# Shaping a minibinder against a pyridoxamine 5'-phosphate oxidase family protein

The binder covers a mixed surface on a pyridoxamine 5'-phosphate oxidase family protein from Eubacteriales. Its first helix lies along hydrophobic and polar side chains from the target's helices, strands and loops. The following loop and second helix reach a stretch rich in charged residues.

Target sequence: MRRKDREITDKNEIMDIIDRSKVIRIAFTGEEYPYVLPFNFGYEEKDGRMYFYIHTATEGKKNRLLDENNKVAFELDNCRDYVEGSITSLYESVAGCGVMTEIADMSEKLSALGLILKQYGEKTYKPDSSCASRTRVYRLEAKEVSGKANRGK

Starting binder, 67 residues: GEEEDRRIAWFIPFLYPSLLLSGDDEEDFQAFYRLLLENREHFPEEEYDELMRDFLEDLRRWRERNQ

Folding the sequences together gives this model.
Amino acid sequence: MRRKDREITDKNEIMDIIDRSKVIRIAFTGEEYPYVLPFNFGYEEKDGRMYFYIHTATEGKKNRLLDENNKVAFELDNCRDYVEGSITSLYESVAGCGVMTEIADMSEKLSALGLILKQYGEKTYKPDSSCASRTRVYRLEAKEVSGKANRGK
Amino acid sequence: GEEEDRRIAWFIPFLYPSLLLSGDDEEDFQAFYRLLLENREHFPEEEYDELMRDFLEDLRRWRERNQ
Repeated sequence: MRRKDREITDKNEIMDIIDRSKVIRIAFTGEEYPYVLPFNFGYEEKDGRMYFYIHTATEGKKNRLLDENNKVAFELDNCRDYVEGSITSLYESVAGCGVMTEIADMSEKLSALGLILKQYGEKTYKPDSSCASRTRVYRLEAKEVSGKANRGK
Repeated sequence: GEEEDRRIAWFIPFLYPSLLLSGDDEEDFQAFYRLLLENREHFPEEEYDELMRDFLEDLRRWRERNQ
């Protein structure tokens, strides 16, 4: 069967797009309407699964929504150029869905914070348990992941 | 001690850009405000004053847009 134009299913290509992304957008199940927020993130592939990591303040609406329903959708994208006089834009994106859980184990929490820092090129700072206790950290285990791109050639 | 102060004073500014990016309610901002107040002692005075000033300006702007 013919594939849709510019669909990306190769895991390495998907990870390349994620490596170039700085923001993950996560859609939570809201009380009445979906609730969508952007986050700084880290990620890793482990044993064939994709995991994303975010950190939050200690309290907030997003934290309460996750307590009620931890199934989420997510999207990352790089919209590079709009072509003047054309309905086509150059872009790359990754989208999917998964389950978010708060990381309680301090060792796992420190590892996740390290991955978030790595996404932004920070490799010299290393948070310890006292730093990590000042923020909440969540793991998003991706259940479905797909990519799409228009790179112009 | 001084080593602990340095670690905390480096970490809290790391949290701040994430708050600005994902902050969408008053509770988010109040949680960060409390974090700044509770950790004042770990910062050099000038760095703390600048961070607090920047945060309060961002909070003011957010409140204006969300009235």

All structures and binding outcomes here are computed, and none is measured. Every change is in the binder, and each round is built on and compared with the baseline, the best design so far.

## Round 1

Asp28→Val and Leu35→Ile alter the second helix, where Asp28 forms a salt bridge with target Lys62 and Leu35 rests against target Arg134. Predicted affinity is lower, and the baseline stays. No reliable pose emerges. Losing the charge pair may matter, as may adding two β-branched residues, which suit helices poorly.

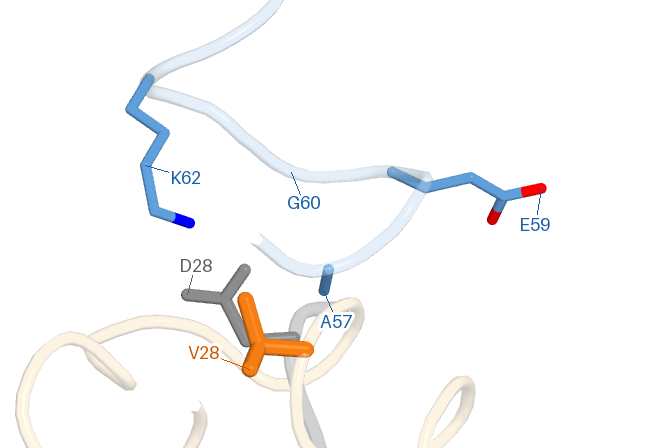
Asp28→Val near target Lys62, with the old side chain gray, the new one orange and target residues blue. Dashes in these pictures mark polar contacts in a single prediction; some don't hold up in repeat predictions, and the text doesn't count them.

## Round 2

Asp28→Glu lengthens the partner of target Lys62, while Phe29→Tyr changes a residue with no steady target contact. The pair outperforms in silico and becomes the baseline. Glu28 keeps the salt bridge and also reaches target Ala57, whereas Tyr29 stays out of contact. The extra reach is a plausible reason, though neither change is tested alone.

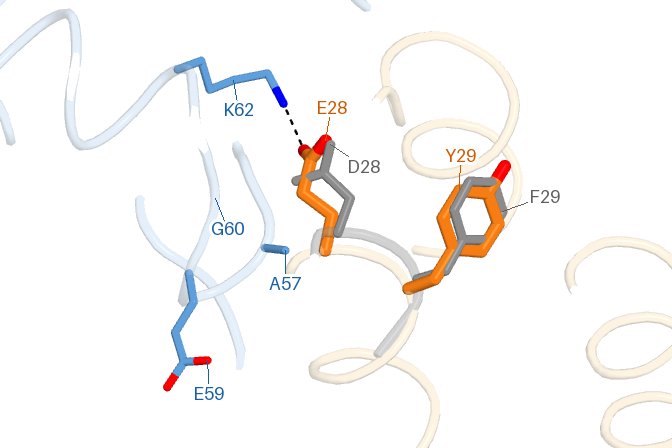
Asp28→Glu and Phe29→Tyr, with target Ala57 and Lys62.

## Round 3

Phe14→Met replaces a first-helix ring lying against target His55 and Leu117. Predicted affinity is about the same, so Phe14 stays. Methionine only grazes Leu117, suggesting that the ring's full contact is dispensable.

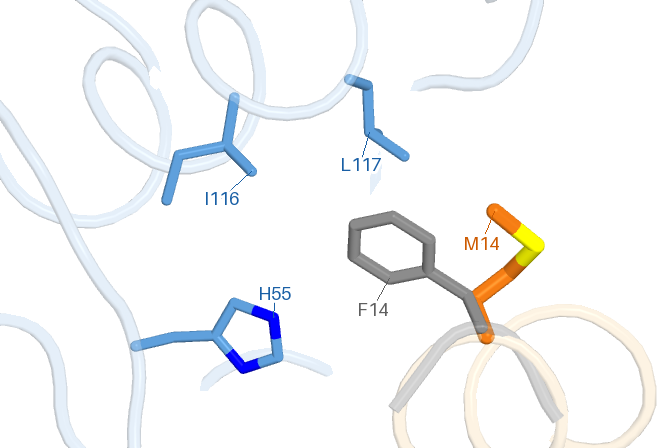
Phe14→Met beside target His55, Ile116 and Leu117.

## Round 4

Phe11→Tyr and Leu21→Phe enlarge two first-helix residues. Phe11 nestles among target Leu113, Tyr125, Pro127, Cys131 and Thr135, and Leu21 meets target Pro38, Phe39 and Asn40. The modelled interaction gets weaker. Of those partners, Tyr11 keeps only Tyr125 and Cys131, and Phe21 has no steady contact. Either site may lack room for the larger side chain.

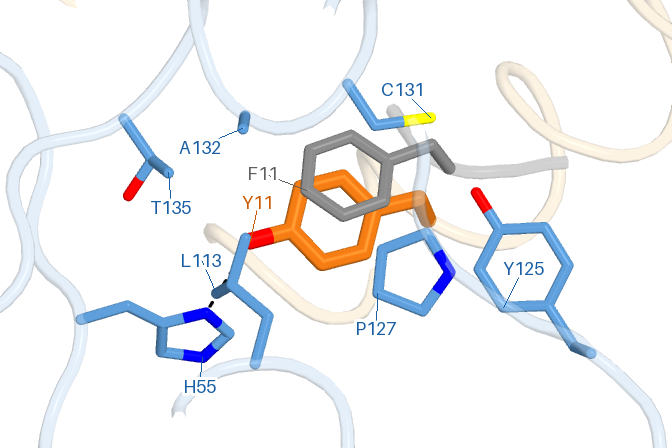
Phe11→Tyr among target Leu113, Tyr125, Pro127 and Cys131.

## Round 5

Glu4→Asp shortens a first-helix residue that brushes target Ser130, and Leu21→Tyr puts a ring at the Pro38–Asn40 stretch of the target. The variant is predicted to bind far worse, with no trustworthy pose. As in round 4, an aromatic residue at 21 may fit poorly, but Asp4 could contribute.

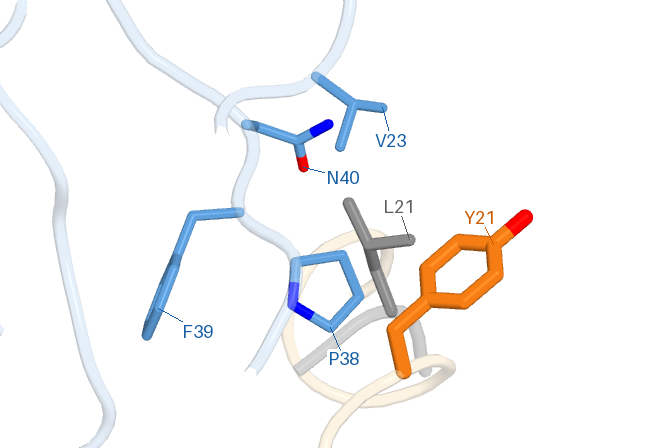
Leu21→Tyr by target Pro38, Phe39 and Asn40, with the variant laid onto the earlier pose.

## Round 6

Asp24→Glu extends a loop residue that hydrogen-bonds to target Tyr35 and touches target Leu37. Asn39→Trp replaces a second-helix hydrogen-bond partner of target Arg134. Predicted affinity is far lower, and the model cannot place the binder confidently. Both polar contacts may depend on short side chains.

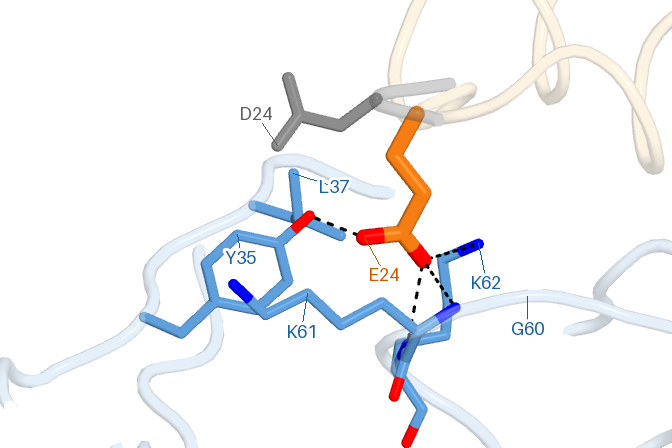
Asp24→Glu near target Tyr35 and Leu37.

## Round 7

Asp24→Gln changes the contact with target Tyr35 and Leu37, and Glu28→Asp shortens the one with target Ala57 and Lys62. This design underperforms in silico and has no dependable pose. Reversing part of round 2 could explain that, as could a longer, uncharged residue at 24.

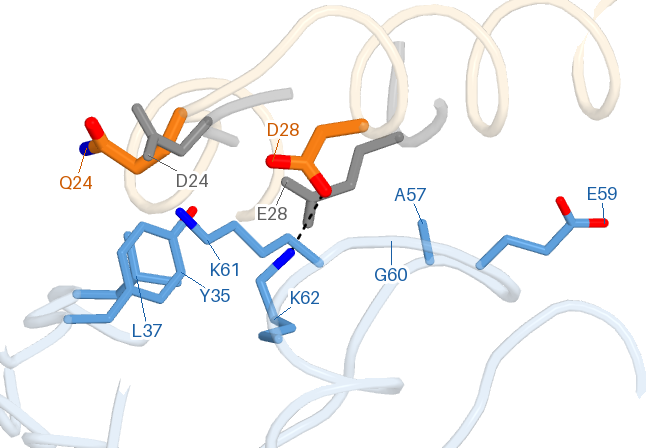
Glu28→Asp and Asp24→Gln, with target Tyr35, Leu37, Ala57 and Lys62.

## Round 8

Phe11→Gln and Leu21→Glu make polar residues of two that contact the target's Tyr125 pocket and Pro38–Asn40 stretch, respectively. The modelled interaction gets far weaker, leaving the pose uncertain. Burying polar groups against largely nonpolar surfaces is probably costly.

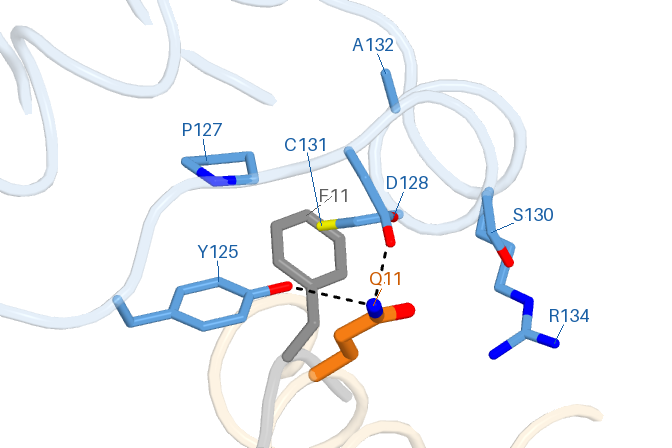
Phe11→Gln near target Tyr125, Pro127 and Cys131.

## Round 9

Leu15→Ala and Pro17→Ala change the first helix, where Leu15 contacts target His55 and Thr135 and Pro17 skims target Asn40. The result is predicted to bind worse. Ala15 hardly reaches His55, Ala17 still skims Asn40, and binder Phe11 loses target Leu113, Tyr125 and Pro127. Leucine's bulk may help seat the helix.

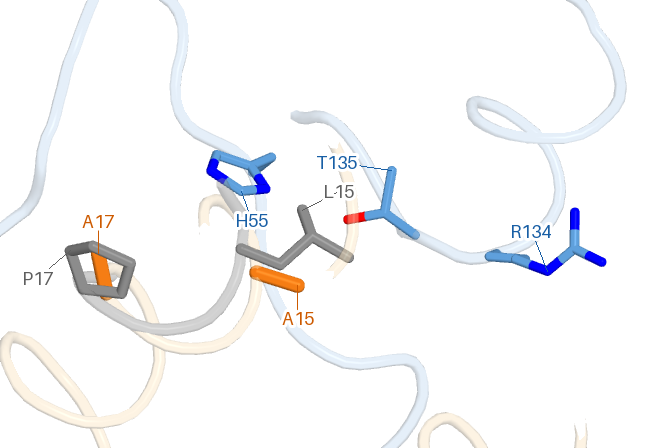
Leu15→Ala and Pro17→Ala, with target His55, Arg134 and Thr135.

## Round 10

Phe11→Tyr, now alone, adds a hydroxyl to the ring in the pocket around target Tyr125 and Pro127. Predicted affinity is lower. Tyr11 gains a hydrogen bond to target His55 and keeps most of the pocket, but loses Pro127. The new bond apparently does not repay the altered fit.

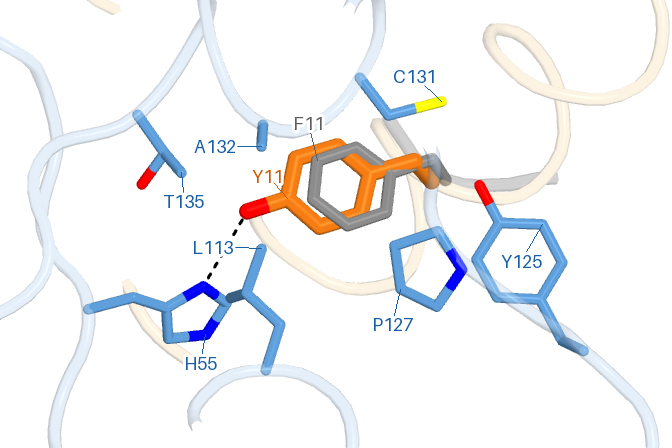
Phe11→Tyr with target His55, Tyr125 and Pro127.

## Round 11

Phe11→Gly removes the ring from the target's Tyr125 pocket, and Ser18→Ala removes a first-helix hydroxyl bonded to target Asn40 and His55. The design underperforms by a wide margin in silico. No convincing pose forms, plausibly because packing and hydrogen bonds vanish together.

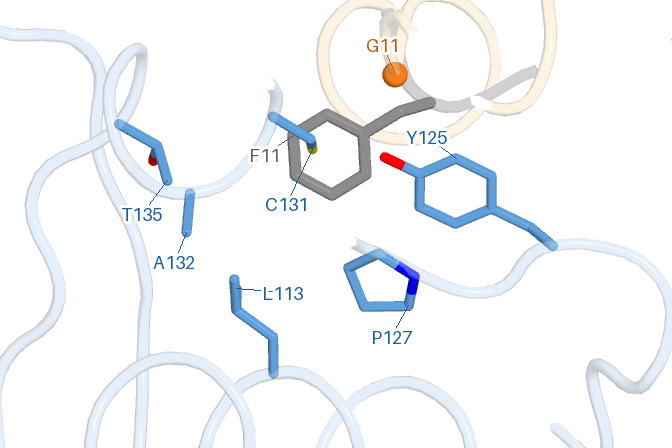
Phe11→Gly amid target Leu113, Tyr125, Pro127 and Thr135.

## Round 12

Arg34→Phe replaces a second-helix residue that only lightly touches target Glu59 in the baseline. The modelled interaction gets weaker. Phe34 finds no steady partner, so even a loose positive charge near this acidic residue seems useful.

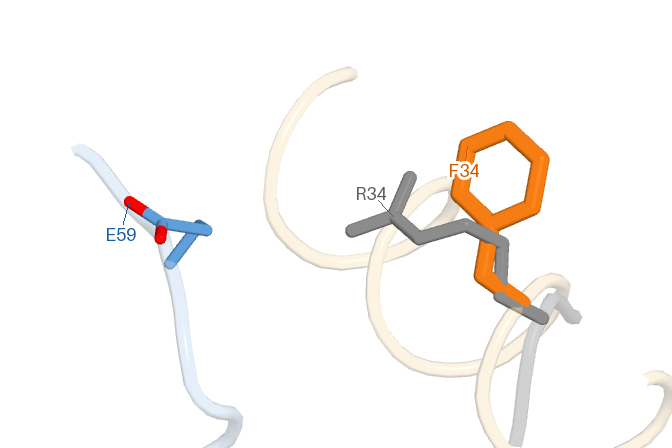
Arg34→Phe near target Glu59.

## Round 13

Asp24→Ser trims the loop residue that meets target Tyr35 and Leu37. It is predicted to bind worse. Ser24 holds neither contact, and binder Ser18 loses its hydrogen bonds to target Asn40 and His55. Aspartate's particular length and charge may position the loop and the neighboring helix.

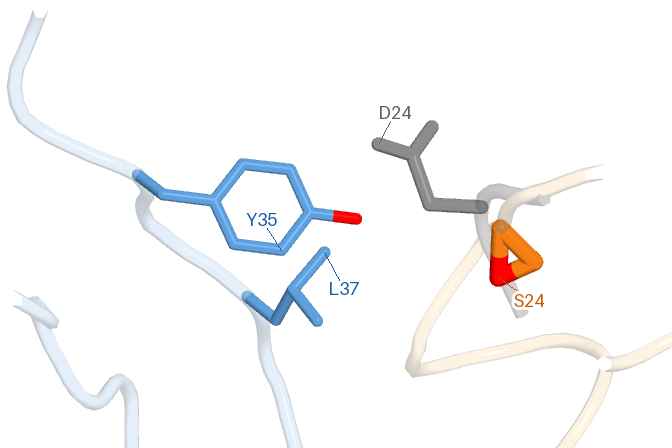
Asp24→Ser beside target Tyr35 and Leu37.

## Round 14

Pro17→Arg changes a first-helix residue at the fringe of target Asn40. Predicted affinity is far higher, making this the new baseline. Arg17 still only skims Asn40, while binder Leu15 gains contact with target Arg134 and binder Asp25 with target Lys61.

Direct contacts do not explain the gain. Removing proline may regularize the helix, although Ala17 also removes it in round 9, where the accompanying Leu15→Ala could mask a benefit.

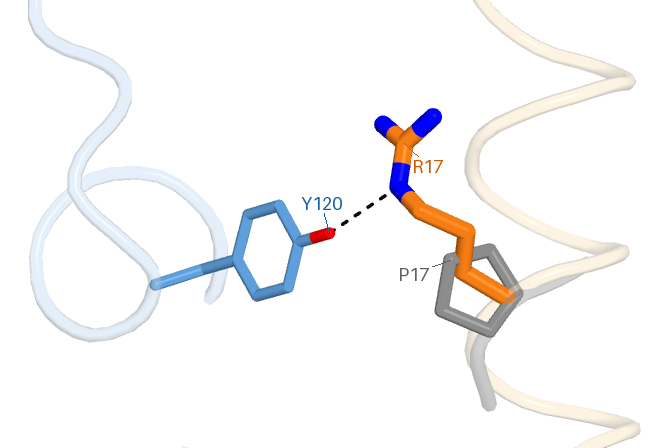
Pro17→Arg, with target Tyr120.

## Round 15

Asn39→Asp charges a residue that hydrogen-bonds to and lies against target Arg134. Asp58→Glu changes a third-helix residue with no steady target contact. The modelled interaction gets stronger, and both changes enter the baseline. Asp39 forms a salt bridge with Arg134, while Glu58 remains out of contact. The charge pair is the likelier cause, but it is not isolated.

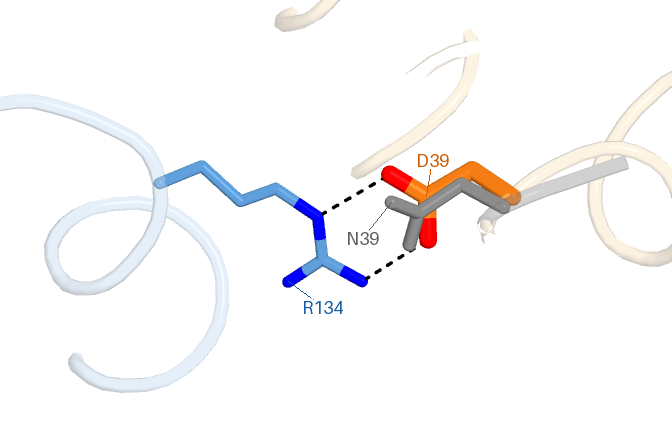
Asn39→Asp beside target Arg134.

## Round 16

Phe11→Leu shrinks the residue touching target Tyr125, Pro127, Cys131 and Thr135. Asp25→Glu lengthens a loop residue that meets target Gly60 and hydrogen-bonds to the backbone of target Lys61. The variant is predicted to bind far worse. Leu11 retains only Cys131, and Glu25 trades the backbone bond for a salt bridge with target Arg64. That bridge seemingly cannot offset the losses.

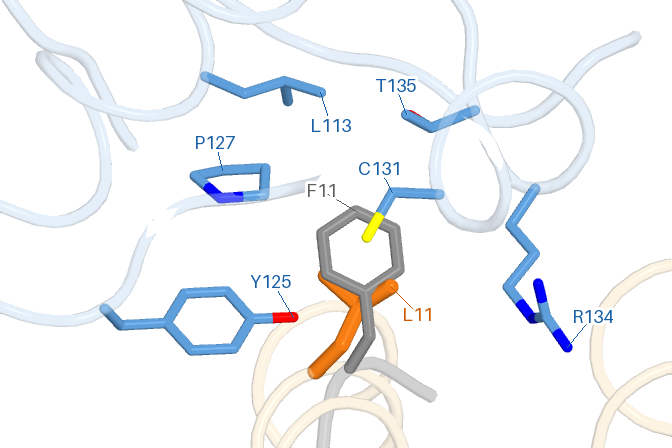
Phe11→Leu among target Tyr125, Pro127, Cys131 and Thr135.

## Round 17

Phe14→Gly removes the ring against target His55 and Leu117. Glu27→Met neutralizes a second-helix residue that bridges to target Arg64 and touches target Gly60 and the like-charged Glu59. Predicted affinity is far lower. The pose shifts, Gly14 makes only glancing contacts, and Met27 keeps just Glu59. Lost bulk and a lost salt bridge probably outweigh any relief from repulsion.

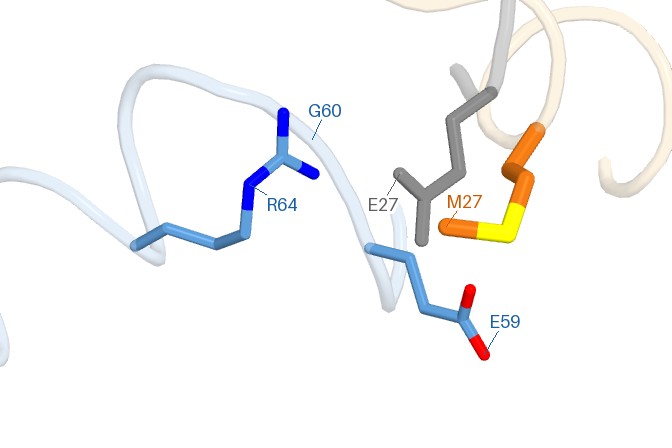
Glu27→Met near target Glu59, Gly60 and Arg64.

## Round 18

Glu28→Leu replaces the partner of target Ala57 and Lys62, and His42→Leu changes a second-helix residue that grazes target Arg134. The pair underperforms badly in silico. Leu42 still grazes Arg134, and Leu28 keeps Ala57 without the salt bridge. Binder Arg7 and Ile8 also lose contacts. Packing alone seems a poor substitute for charge at 28.

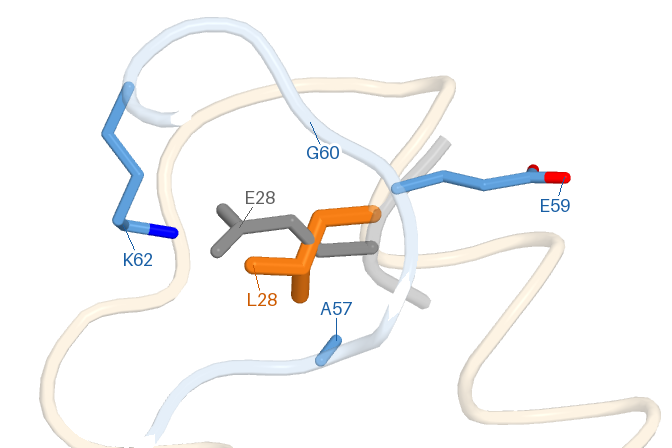
Glu28→Leu beside target Ala57 and Lys62.

## Round 19

Phe11→Met and Glu28→Trp replace the ring in the target's Tyr125 pocket and the acid paired with target Lys62. The modelled interaction gets weaker, and the baseline stands. In a shifted pose, Met11 touches target Leu117 and Tyr125, while Trp28 hydrogen-bonds to target Thr56 and meets target Ala57 and Glu59. These contacts apparently fall short of the pocket fit and salt bridge they replace.

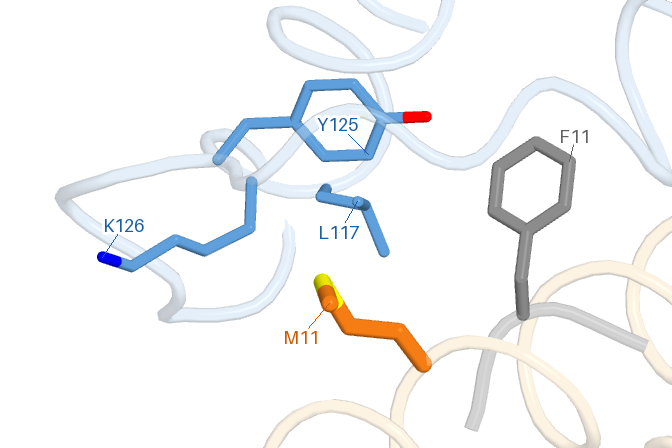
Phe11→Met near target Leu117 and Tyr125, with the old binder laid onto the new pose.

## What this target wants

The best design comes from round 15 and carries Pro17→Arg, Asp28→Glu, Phe29→Tyr, Asn39→Asp and Asp58→Glu. It is predicted to bind far better than the start, with a confidently modelled interface.

Final binder: GEEEDRRIAWFIPFLYRSLLLSGDDEEEYQAFYRLLLEDREHFPEEEYDELMRDFLEELRRWRERNQ

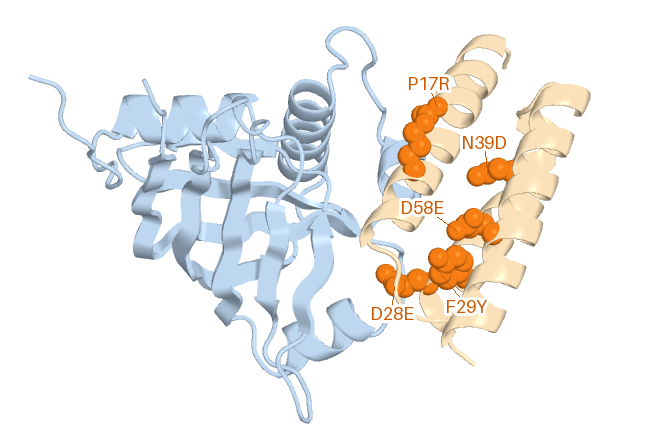
The final complex, with the target pale blue, the binder pale orange and side chains that differ from the start as orange spheres.

On the binder's first helix, the predictions favor phenylalanine at 11 for the target's Tyr125 pocket, leucine at 15 and 21, and Ser18 bonded to target Asn40 and His55. Position 14 accepts phenylalanine or methionine, and arginine is strongly preferred to proline at 17.

Beyond that helix, they favor short aspartates at 24 and 25 and complementary charges: binder Glu27 with target Arg64, Glu28 with Lys62, Arg34 with Glu59, and Asp39 with Arg134.

The predictions argue against replacing Phe11 or Asp24, putting rings at 21, stripping interface residues down to glycine or alanine, and trading charge partners for hydrophobic side chains. Only the preferences at 11, 14, 17, 24 and 34 have support from single changes, so the others are less certain.